Interviewer: The target is a thioredoxin-like domain-containing protein from Flavobacteriaceae.

Its sequence: MKQLFLVLFFIFSVQGNSQQLQTYSFEQVEQLVGKNPRPILLYFYTDWCRYCKMLQKSTFKDSKVIEKLNKYYYVIFFKGDSTETIHHLHQKFKFVPTGIKSGYHEVVYHYLGKRQEIYPTIIFLDEHFKEILFLQSYLSSEELLEIL

The starting minibinder: QDDDDEDIRLVLRLPDRAKDRDKDKDKDKDKDKGPFYFTGPDPPPGADTRLQLRYLRILERRVDDPESRRELRKARRVLERRERRQ

This is the structural model for those sequences.
């Protein structure tokens, strides 16, 4: 009996991945803030951005970062060269080609305003999608946890 | 126009050697090395200035340039005064 309890306790300590970062679309967050207001972390990235890859493999994989973001924020990951049409703020945001292999997404420029299109871009918004904090830099998990 | 409510928009470049080799593409790839903004002290109604203050503390640790550090301390003090007055 006692030996069996020790084995079960040891096996439970091997349980693997505890949680995943929950992300939402713009449309989903609009519905969610109406029911349960939270600040929003809006993250713009691309596949060719090296610091974006670092964020996605380290900072956004940190268990404490995931725990705080899942509990206190709504998180939107949006690819800056997405061709998906976005319905947001009673507007339609589209991808606008500027050449054969180039273009921009209107929702990205909506939140950039007059600022440059730089990746990564991390924007903290209130529950009304109004800007609280804008940054275009890599953050370590420790640094992001200091903000959260 | 008051002297305490100045716009504190900062345009800073981070001196970070770990972000080299981000310039392998043309116009759309310059985003990694451009300036970043700290939006001024007039947040939307209900906005939490604590996030802005926390980020400024991170920047003060990262920035080695004395002039930039002084500007960051000034911005932080403006936000701290606004929190105290609320």
């Amino acid at each position: 009996m006692k030996q069996l309890f020790l084995v079960l306790f040891f096996i439970f300590s091997v349980q693997g991945n505890s949680q995943q970062l929950q992300t939402y679309s713009f449309e989903q967050v609009e519905q969610l803030v109406g029911k349960n207001p939270r600040p929003i972390l809006l993250y713009f990235y691309t596949d060719w951005c090296r610091y974006c890859k670092m964020l996605q493999k380290s900072t956004f994989k940190d268990s404490k970062v995931i725990e705080k973001l899942n509990k206190y924020y709504y998180v939107i990951f949006f690819k800056g060269d997405s061709t998906e049409t976005i319905h947001h703020l009673h507007q339609k945001f589209k991808f606008v080609p500027t050449g054969i292999k180039s273009g921009y997404h209107e929702v990205v420029y909506h939140y950039l305003g007059k600022r440059q299109e730089i990746y990564p871009t991390i924007i903290f918004l209130d529950e009304h999608f109004k800007e609280i904090l804008f940054l275009q830099s890599y953050l370590s998990s420790e640094e992001l946890l200091e903000i959260l | 126009q008051d002297d305490d409510d100045e716009d504190i928009r900062l345009v800073l470049r981070l001196p970070d050697r770990a972000k080299d080799r981000d310039k392998d593409k043309d116009k759309d790839k310059d985003k990694d090395k451009g300036p970043f903004y700290f939006t001024g002290p007039d947040p939307p109604p209900g906005a939490d200035t604590r996030l802005q203050l926390r980020y400024l503390r991170i920047l003060e640790r990262r920035v080695d340039d004395p002039e930039s550090r002084r500007e960051l301390r000034k911005a932080r003090r403006v936000l701290e005064r606004r929190e105290r007055r609320q």

How does it sit?

Designer: All structures and outcomes here are model predictions, not measurements. The binder's second strand, Phe36 to Thr39, runs along the target's strand around Leu133 and Phe134. Its first helix lays Leu51, Tyr55 and Ile58 on a hydrophobic patch including target Ile147, while Arg61 and Arg62 form salt bridges with target Glu146 and Glu143.

Interviewer: What happens with alanine in place of Lys19, valine in place of Lys31 and alanine in place of Tyr55?

Designer: Predicted binding is unchanged, so the start remains the running best. Position 19 loses a backbone hydrogen bond to target Tyr51. In a shifted pose, Ala55 keeps target Leu133 but loses Leu135 and Ile147, suggesting the tyrosine ring is dispensable.

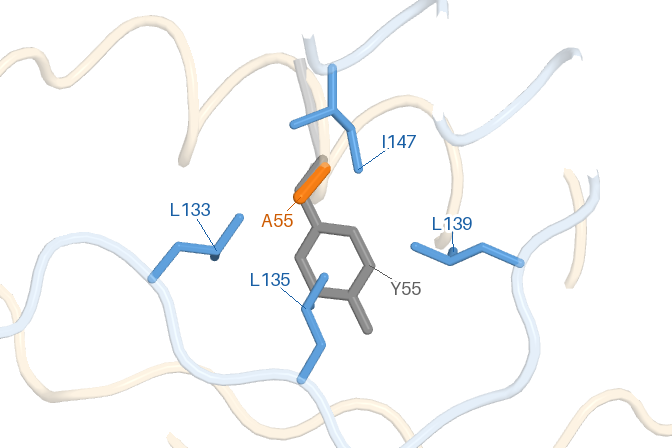
Alanine in place of Tyr55 near target Leu133, Leu135 and Ile147, with old side chains gray, new ones orange and target residues blue. Only one of the repeated predictions is pictured each time, with dashes for its possible hydrogen bonds; the text follows the consensus of the predictions, so the two can differ.

Interviewer: Isoleucine in place of both Leu14 and Lys27, with alanine in place of Phe36?

Designer: That is predicted to be neutral. Phe36 rests against target Gln136, which alanine only grazes, so that contact seems to matter little. Neither isoleucine engages the target.

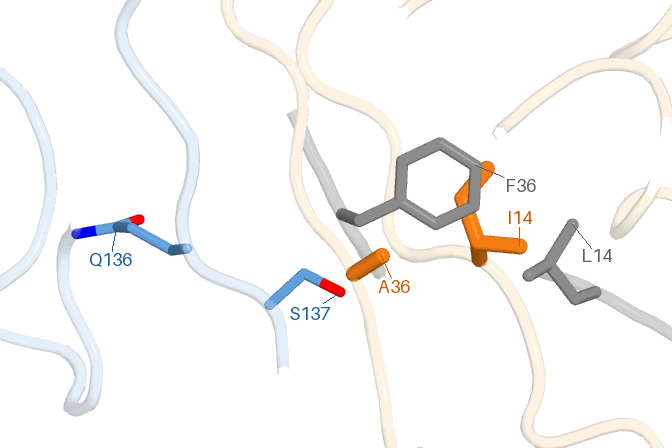
Alanine in place of Phe36 and isoleucine in place of Leu14, by target Gln136 and Ser137.

Interviewer: Glycine in place of Lys19, phenylalanine in place of Gly40 and methionine in place of Leu51?

Designer: Predicted affinity rises, making this the running best. Phe40 adds a ring against target Leu133. Flexible Met51 trades target Ile132 for Tyr73 and Leu133, and the backbones of Gly19 and Asp20 bond to target Gln136 and Tyr119. Fuller hydrophobic packing may help, though no mutation is isolated.

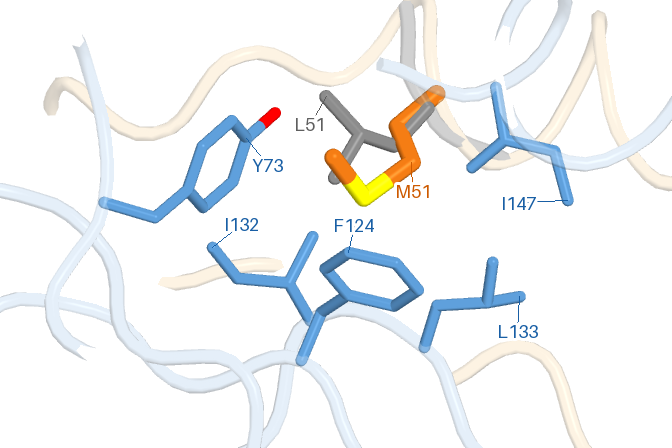
Methionine in place of Leu51 among target Tyr73, Phe124, Ile132, Leu133 and Ile147.

Interviewer: Leucine in place of Ala18, phenylalanine in place of Asp20 and alanine in place of Arg54?

Designer: The variant scores level with the running best. Phe20 exchanges hydrogen bonds for packing against target Ser137. Ala54 loses arginine's bonds to the target backbone, but binder Arg50 forms similar ones, perhaps compensating.

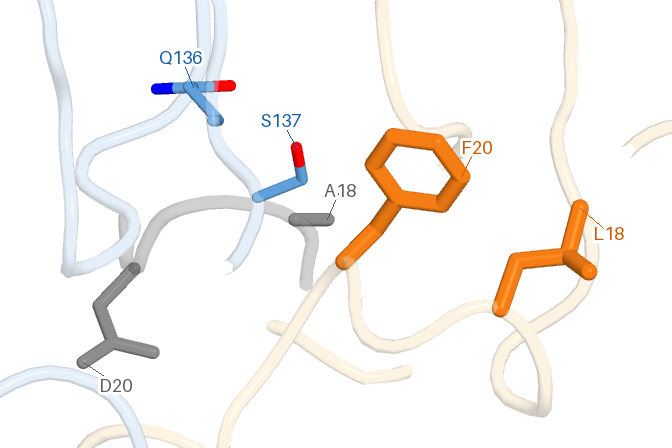
Phenylalanine in place of Asp20 and leucine in place of Ala18, near target Gln136 and Ser137.

Interviewer: Tyrosine in place of Asp20 and asparagine in place of Asp22?

Designer: Again, predicted binding is unchanged. Tyr20 keeps the backbone bond to target Tyr119 but drops one to target Arg50, while Asn22 settles against target Trp48. This loop appears tolerant.

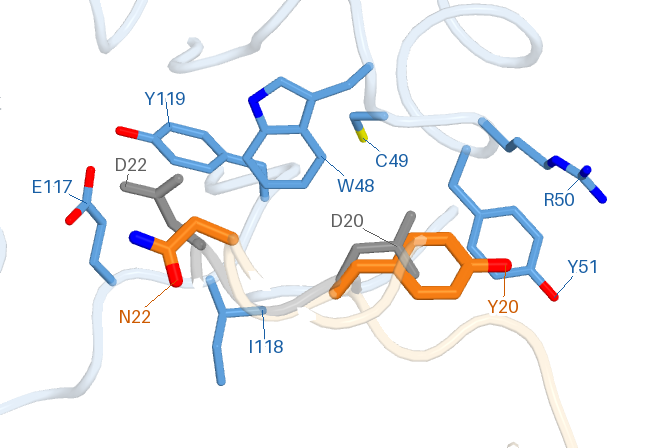
Tyrosine in place of Asp20 and asparagine in place of Asp22, near target Trp48, Arg50 and Tyr119.

Interviewer: Lysine in place of Asp22, glutamine in place of Phe40 and valine in place of Tyr55?

Designer: This is a poorer predicted binder. Polar Gln40 only brushes target Leu133, and Val55 loses target Leu135. Since the earlier alanine at 55 was tolerated, losing Phe40 is the likelier cause.

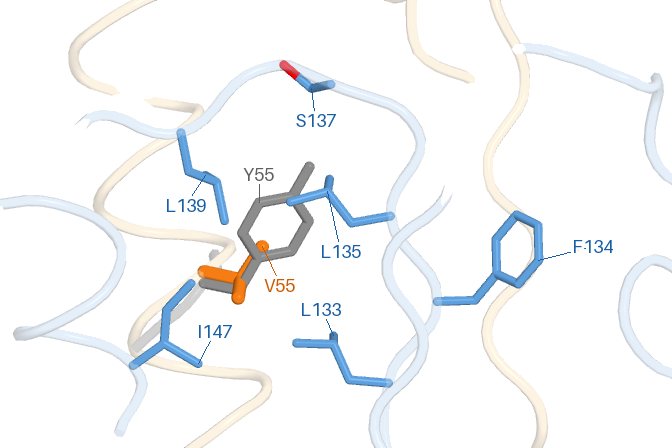
Valine in place of Tyr55 near target Leu133, Leu135 and Ile147.

Interviewer: Glutamate in place of Asp30, valine in place of Thr39 and alanine in place of Tyr55?

Designer: Predicted binding is improved, and this becomes the running best. Thr39 hydrogen-bonded to target Arg115; Val39 instead lies against target Phe134 and pairs with its backbone. Binder Tyr37 gains packing on target Arg115 and Phe134, plus a backbone bond to Gln136. Valine suits strands, and small Ala55, still touching target Leu133 and Ile147, may let the two strands close up.

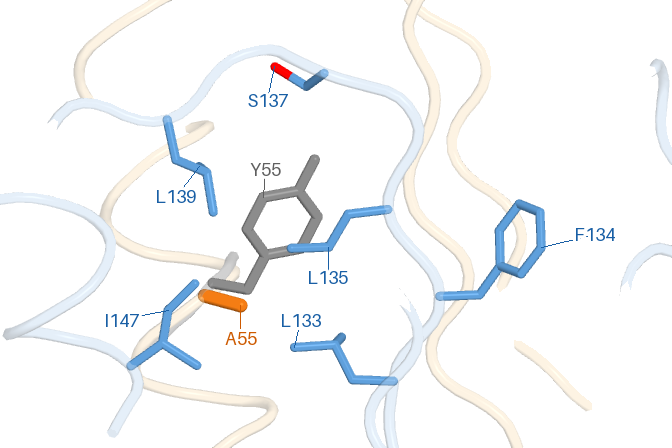
Alanine in place of Tyr55 near target Leu133, Leu135 and Ile147.

Interviewer: Serine in place of Asp28, arginine in place of Lys74 and alanine in place of Arg85?

Designer: Predicted affinity falls. Only Asp28 even grazed the target, yet the pose moves and binder Tyr37 loses its packing. The mutated residues' contacts don't explain why.

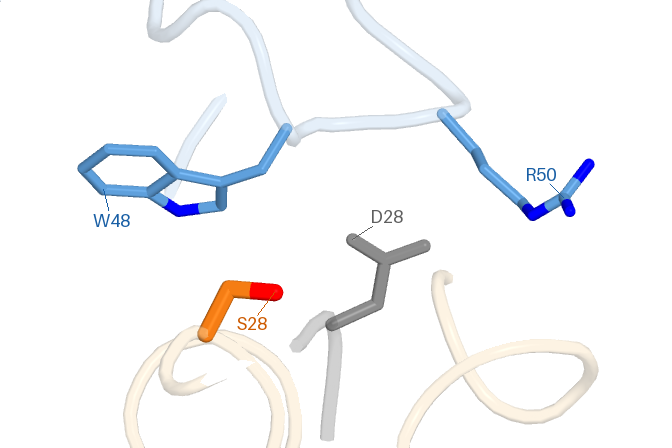
Serine in place of Asp28 near target Trp48 and Arg50.

Interviewer: Serine in place of Asp28 with valine in place of Pro41?

Designer: The pair is predicted to be deleterious. Pro41, just past the binder's strand, sits against target Glu131 and Ile132. Valine makes only glancing contact, and binder Tyr37 leaves target Arg115 and Phe134. Proline's rigidity may hold the strand in position.

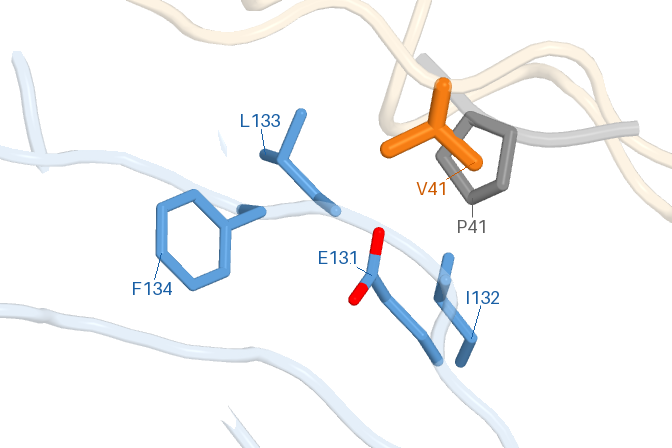
Valine in place of Pro41 beside target Glu131, Ile132 and Phe134.

Interviewer: Glycine in place of Lys25, with leucine in place of both Pro43 and Glu83?

Designer: It scores about the same as the running best. Leu43 reaches target Ile132, but binder Ala47 loses that contact and Pro44 leaves target Asp126 and Lys130, plausibly an even trade.

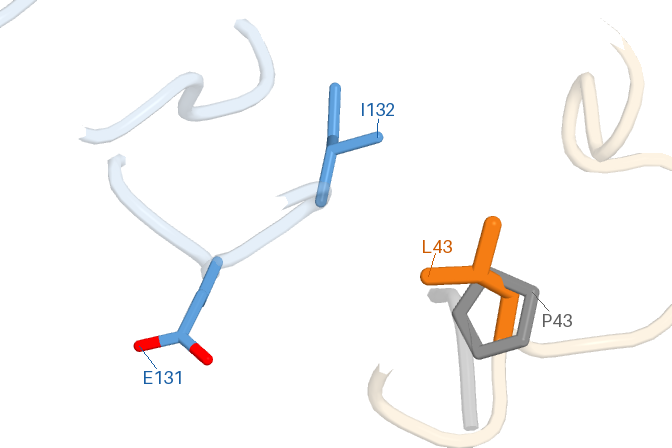
Leucine in place of Pro43 beside target Glu131 and Ile132.

Interviewer: Proline in place of Val11 and valine in place of Pro41?

Designer: Predicted binding is reduced. Val41 gives up proline's packing, and binder Tyr37 moves from target Arg115 and Phe134 to Ile118. Pro11 is away from the interface, though it could disturb the binder's first strand.

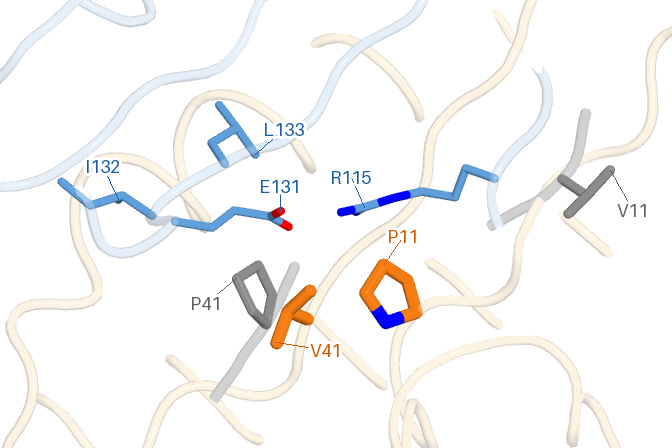
Valine in place of Pro41 and proline in place of Val11, with target Arg115, Glu131 and Ile132.

Interviewer: Valine in place of Pro41, proline in place of Thr49 and valine in place of Leu56?

Designer: This scores below the running best. None of the new residues holds the target, and binder Tyr37 loses packing and its backbone bond. Both helix mutations could also destabilize the fold.

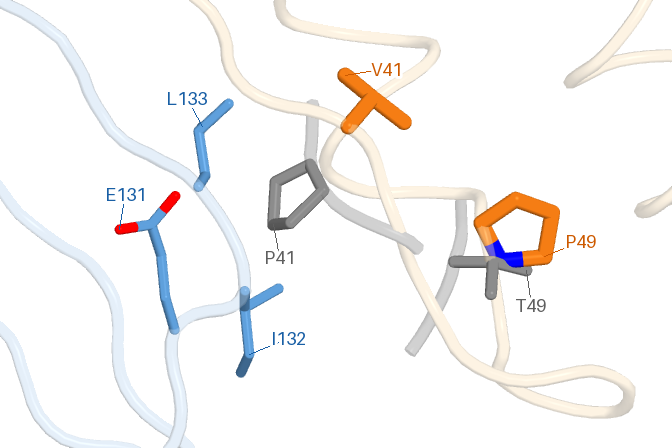
Valine in place of Pro41 and proline in place of Thr49, with target Glu131, Ile132 and Leu133.

Interviewer: Leucine in place of Lys31, phenylalanine in place of Tyr37 and leucine in place of Met51?

Designer: Predicted affinity falls sharply. Phe37 keeps the backbone bond to target Gln136 but none of tyrosine's packing. Leu51 exchanges target Tyr73 and Leu133 for Ile132. Either loss could be responsible.

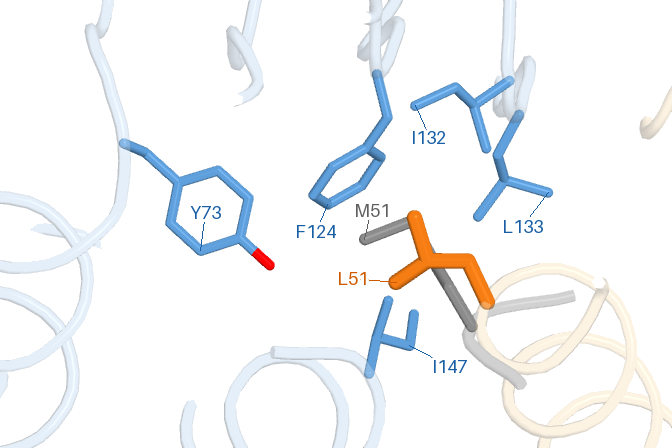
Leucine in place of Met51 among target Tyr73, Phe124, Ile132, Leu133 and Ile147.

Interviewer: Lysine in place of Arg17, tryptophan in place of Phe38 and lysine in place of Pro44?

Designer: The combination is predicted to be neutral. Trp38 keeps phenylalanine's contacts, reaches target Leu139 and hydrogen-bonds to Ser137. Lys44 loses proline's packing on target Asp126 and Lys130, possibly cancelling any gain.

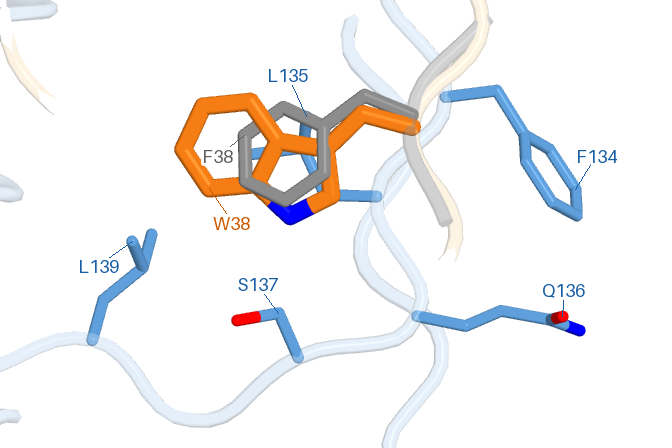
Tryptophan in place of Phe38 against target Leu135, Ser137 and Leu139.

Interviewer: Serine in place of Asp28 and glycine in place of Arg50?

Designer: This is a better predicted binder and becomes the running best. Neither new residue holds the target, so contacts offer no explanation. Ser28 also appeared in two poorer variants, so its effect may depend on its partners.

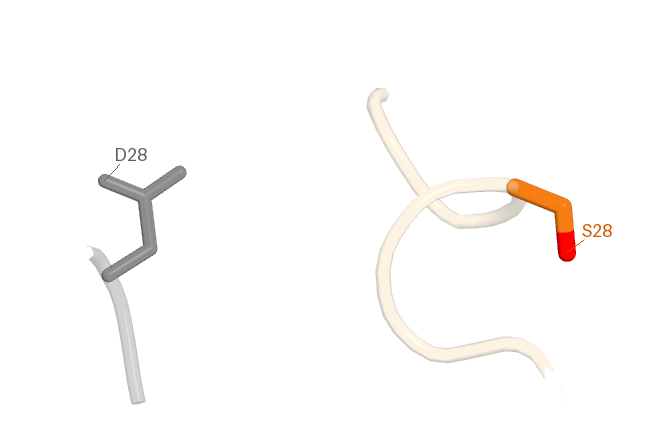
Serine in place of Asp28, with no target residue near enough to draw.

Interviewer: Phenylalanine in place of Tyr37 and alanine in place of Pro44?

Designer: Predicted binding is greatly reduced. Phe37 leaves target Arg115 and Phe134 for Ile118, and Ala44 loses all of proline's contacts. Both Phe37 variants fare badly, suggesting the hydroxyl helps seat the ring, though neither isolates it.

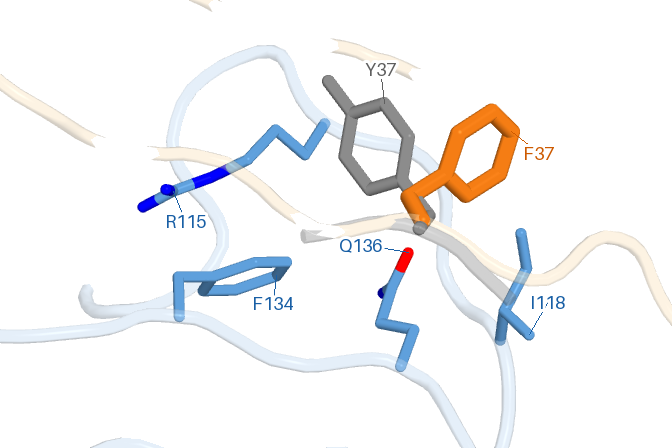
Phenylalanine in place of Tyr37 among target Arg115, Ile118, Phe134 and Gln136.

Interviewer: Isoleucine in place of Gly34, with tyrosine in place of both Phe36 and Gln52?

Designer: That is predicted to be strongly deleterious. Tyr36 packs against target Ser137, and Tyr52 keeps glutamine's bond to target Ile132 while adding packing. But binder Tyr37 loses target Arg115 and Phe134, and Pro41 loses Ile132. The extra bulk may crowd the strand.

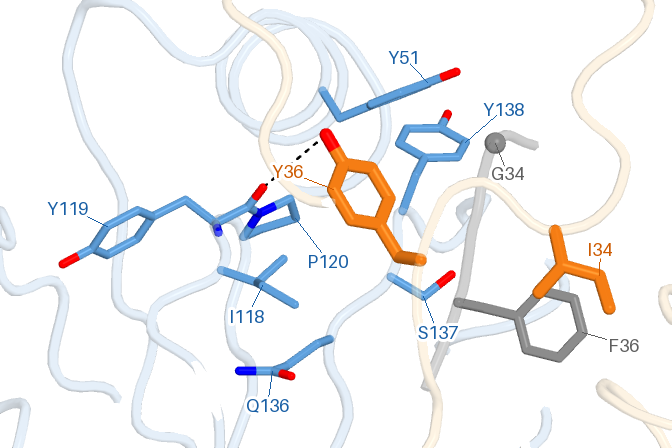
Tyrosine in place of Phe36 and isoleucine in place of Gly34, near target Tyr51, Gln136 and Ser137.

Interviewer: Proline in place of Lys27 and valine in place of Pro41?

Designer: It scores far below the running best. Neither residue engages the target, and binder Tyr37 again loses its packing. Every Val41 variant fares worse, whatever accompanies it, which implicates the missing proline.

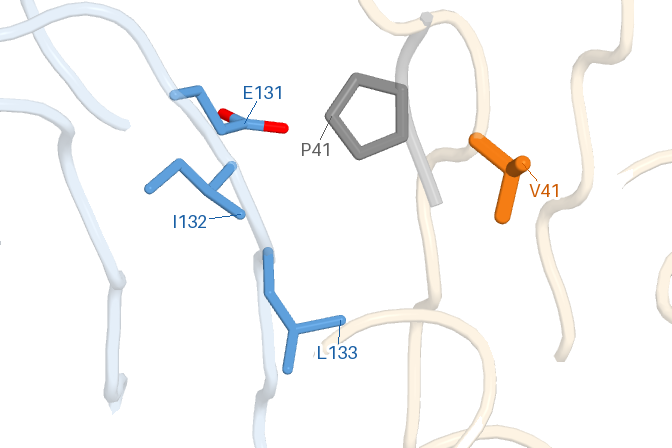
Valine in place of Pro41 near target Glu131, Ile132 and Leu133.

Interviewer: Which design is best overall?

Designer: The one carrying Gly19, Ser28, Glu30, Val39, Phe40, Gly50, Met51 and Ala55. It is a far better predicted binder than the start, with a confidently modelled interface.

Its sequence: QDDDDEDIRLVLRLPDRAGDRDKDKDKSKEKDKGPFYFVFPDPPPGADTGMQLRALRILERRVDDPESRRELRKARRVLERRERRQ

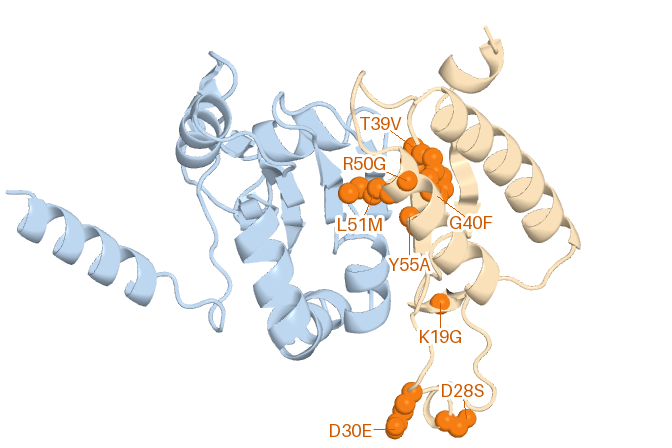
The final complex, with the target pale blue, the binder pale orange and side chains that differ from the start as orange spheres.

Interviewer: What does this target want from a binder?

Designer: The predictions favor a strand paired with target Phe134 and Gln136, carrying tyrosine at 37, an aromatic at 38, valine at 39 and phenylalanine at 40, followed by proline at 41. On the helix, they favor methionine at 51 and a small residue at 55 over target Leu133 and Ile147. Binder Ile58, Arg61 and Arg62, never varied, supply packing and salt bridges at target Glu143 and Glu146.

Although these mutations always came with others, the predictions argue against phenylalanine at 37, a polar residue at 40, valine at 41 and combined bulk at 34, 36 and 52. Above all, they disfavor changes that pull binder Tyr37 off target Arg115 and Phe134.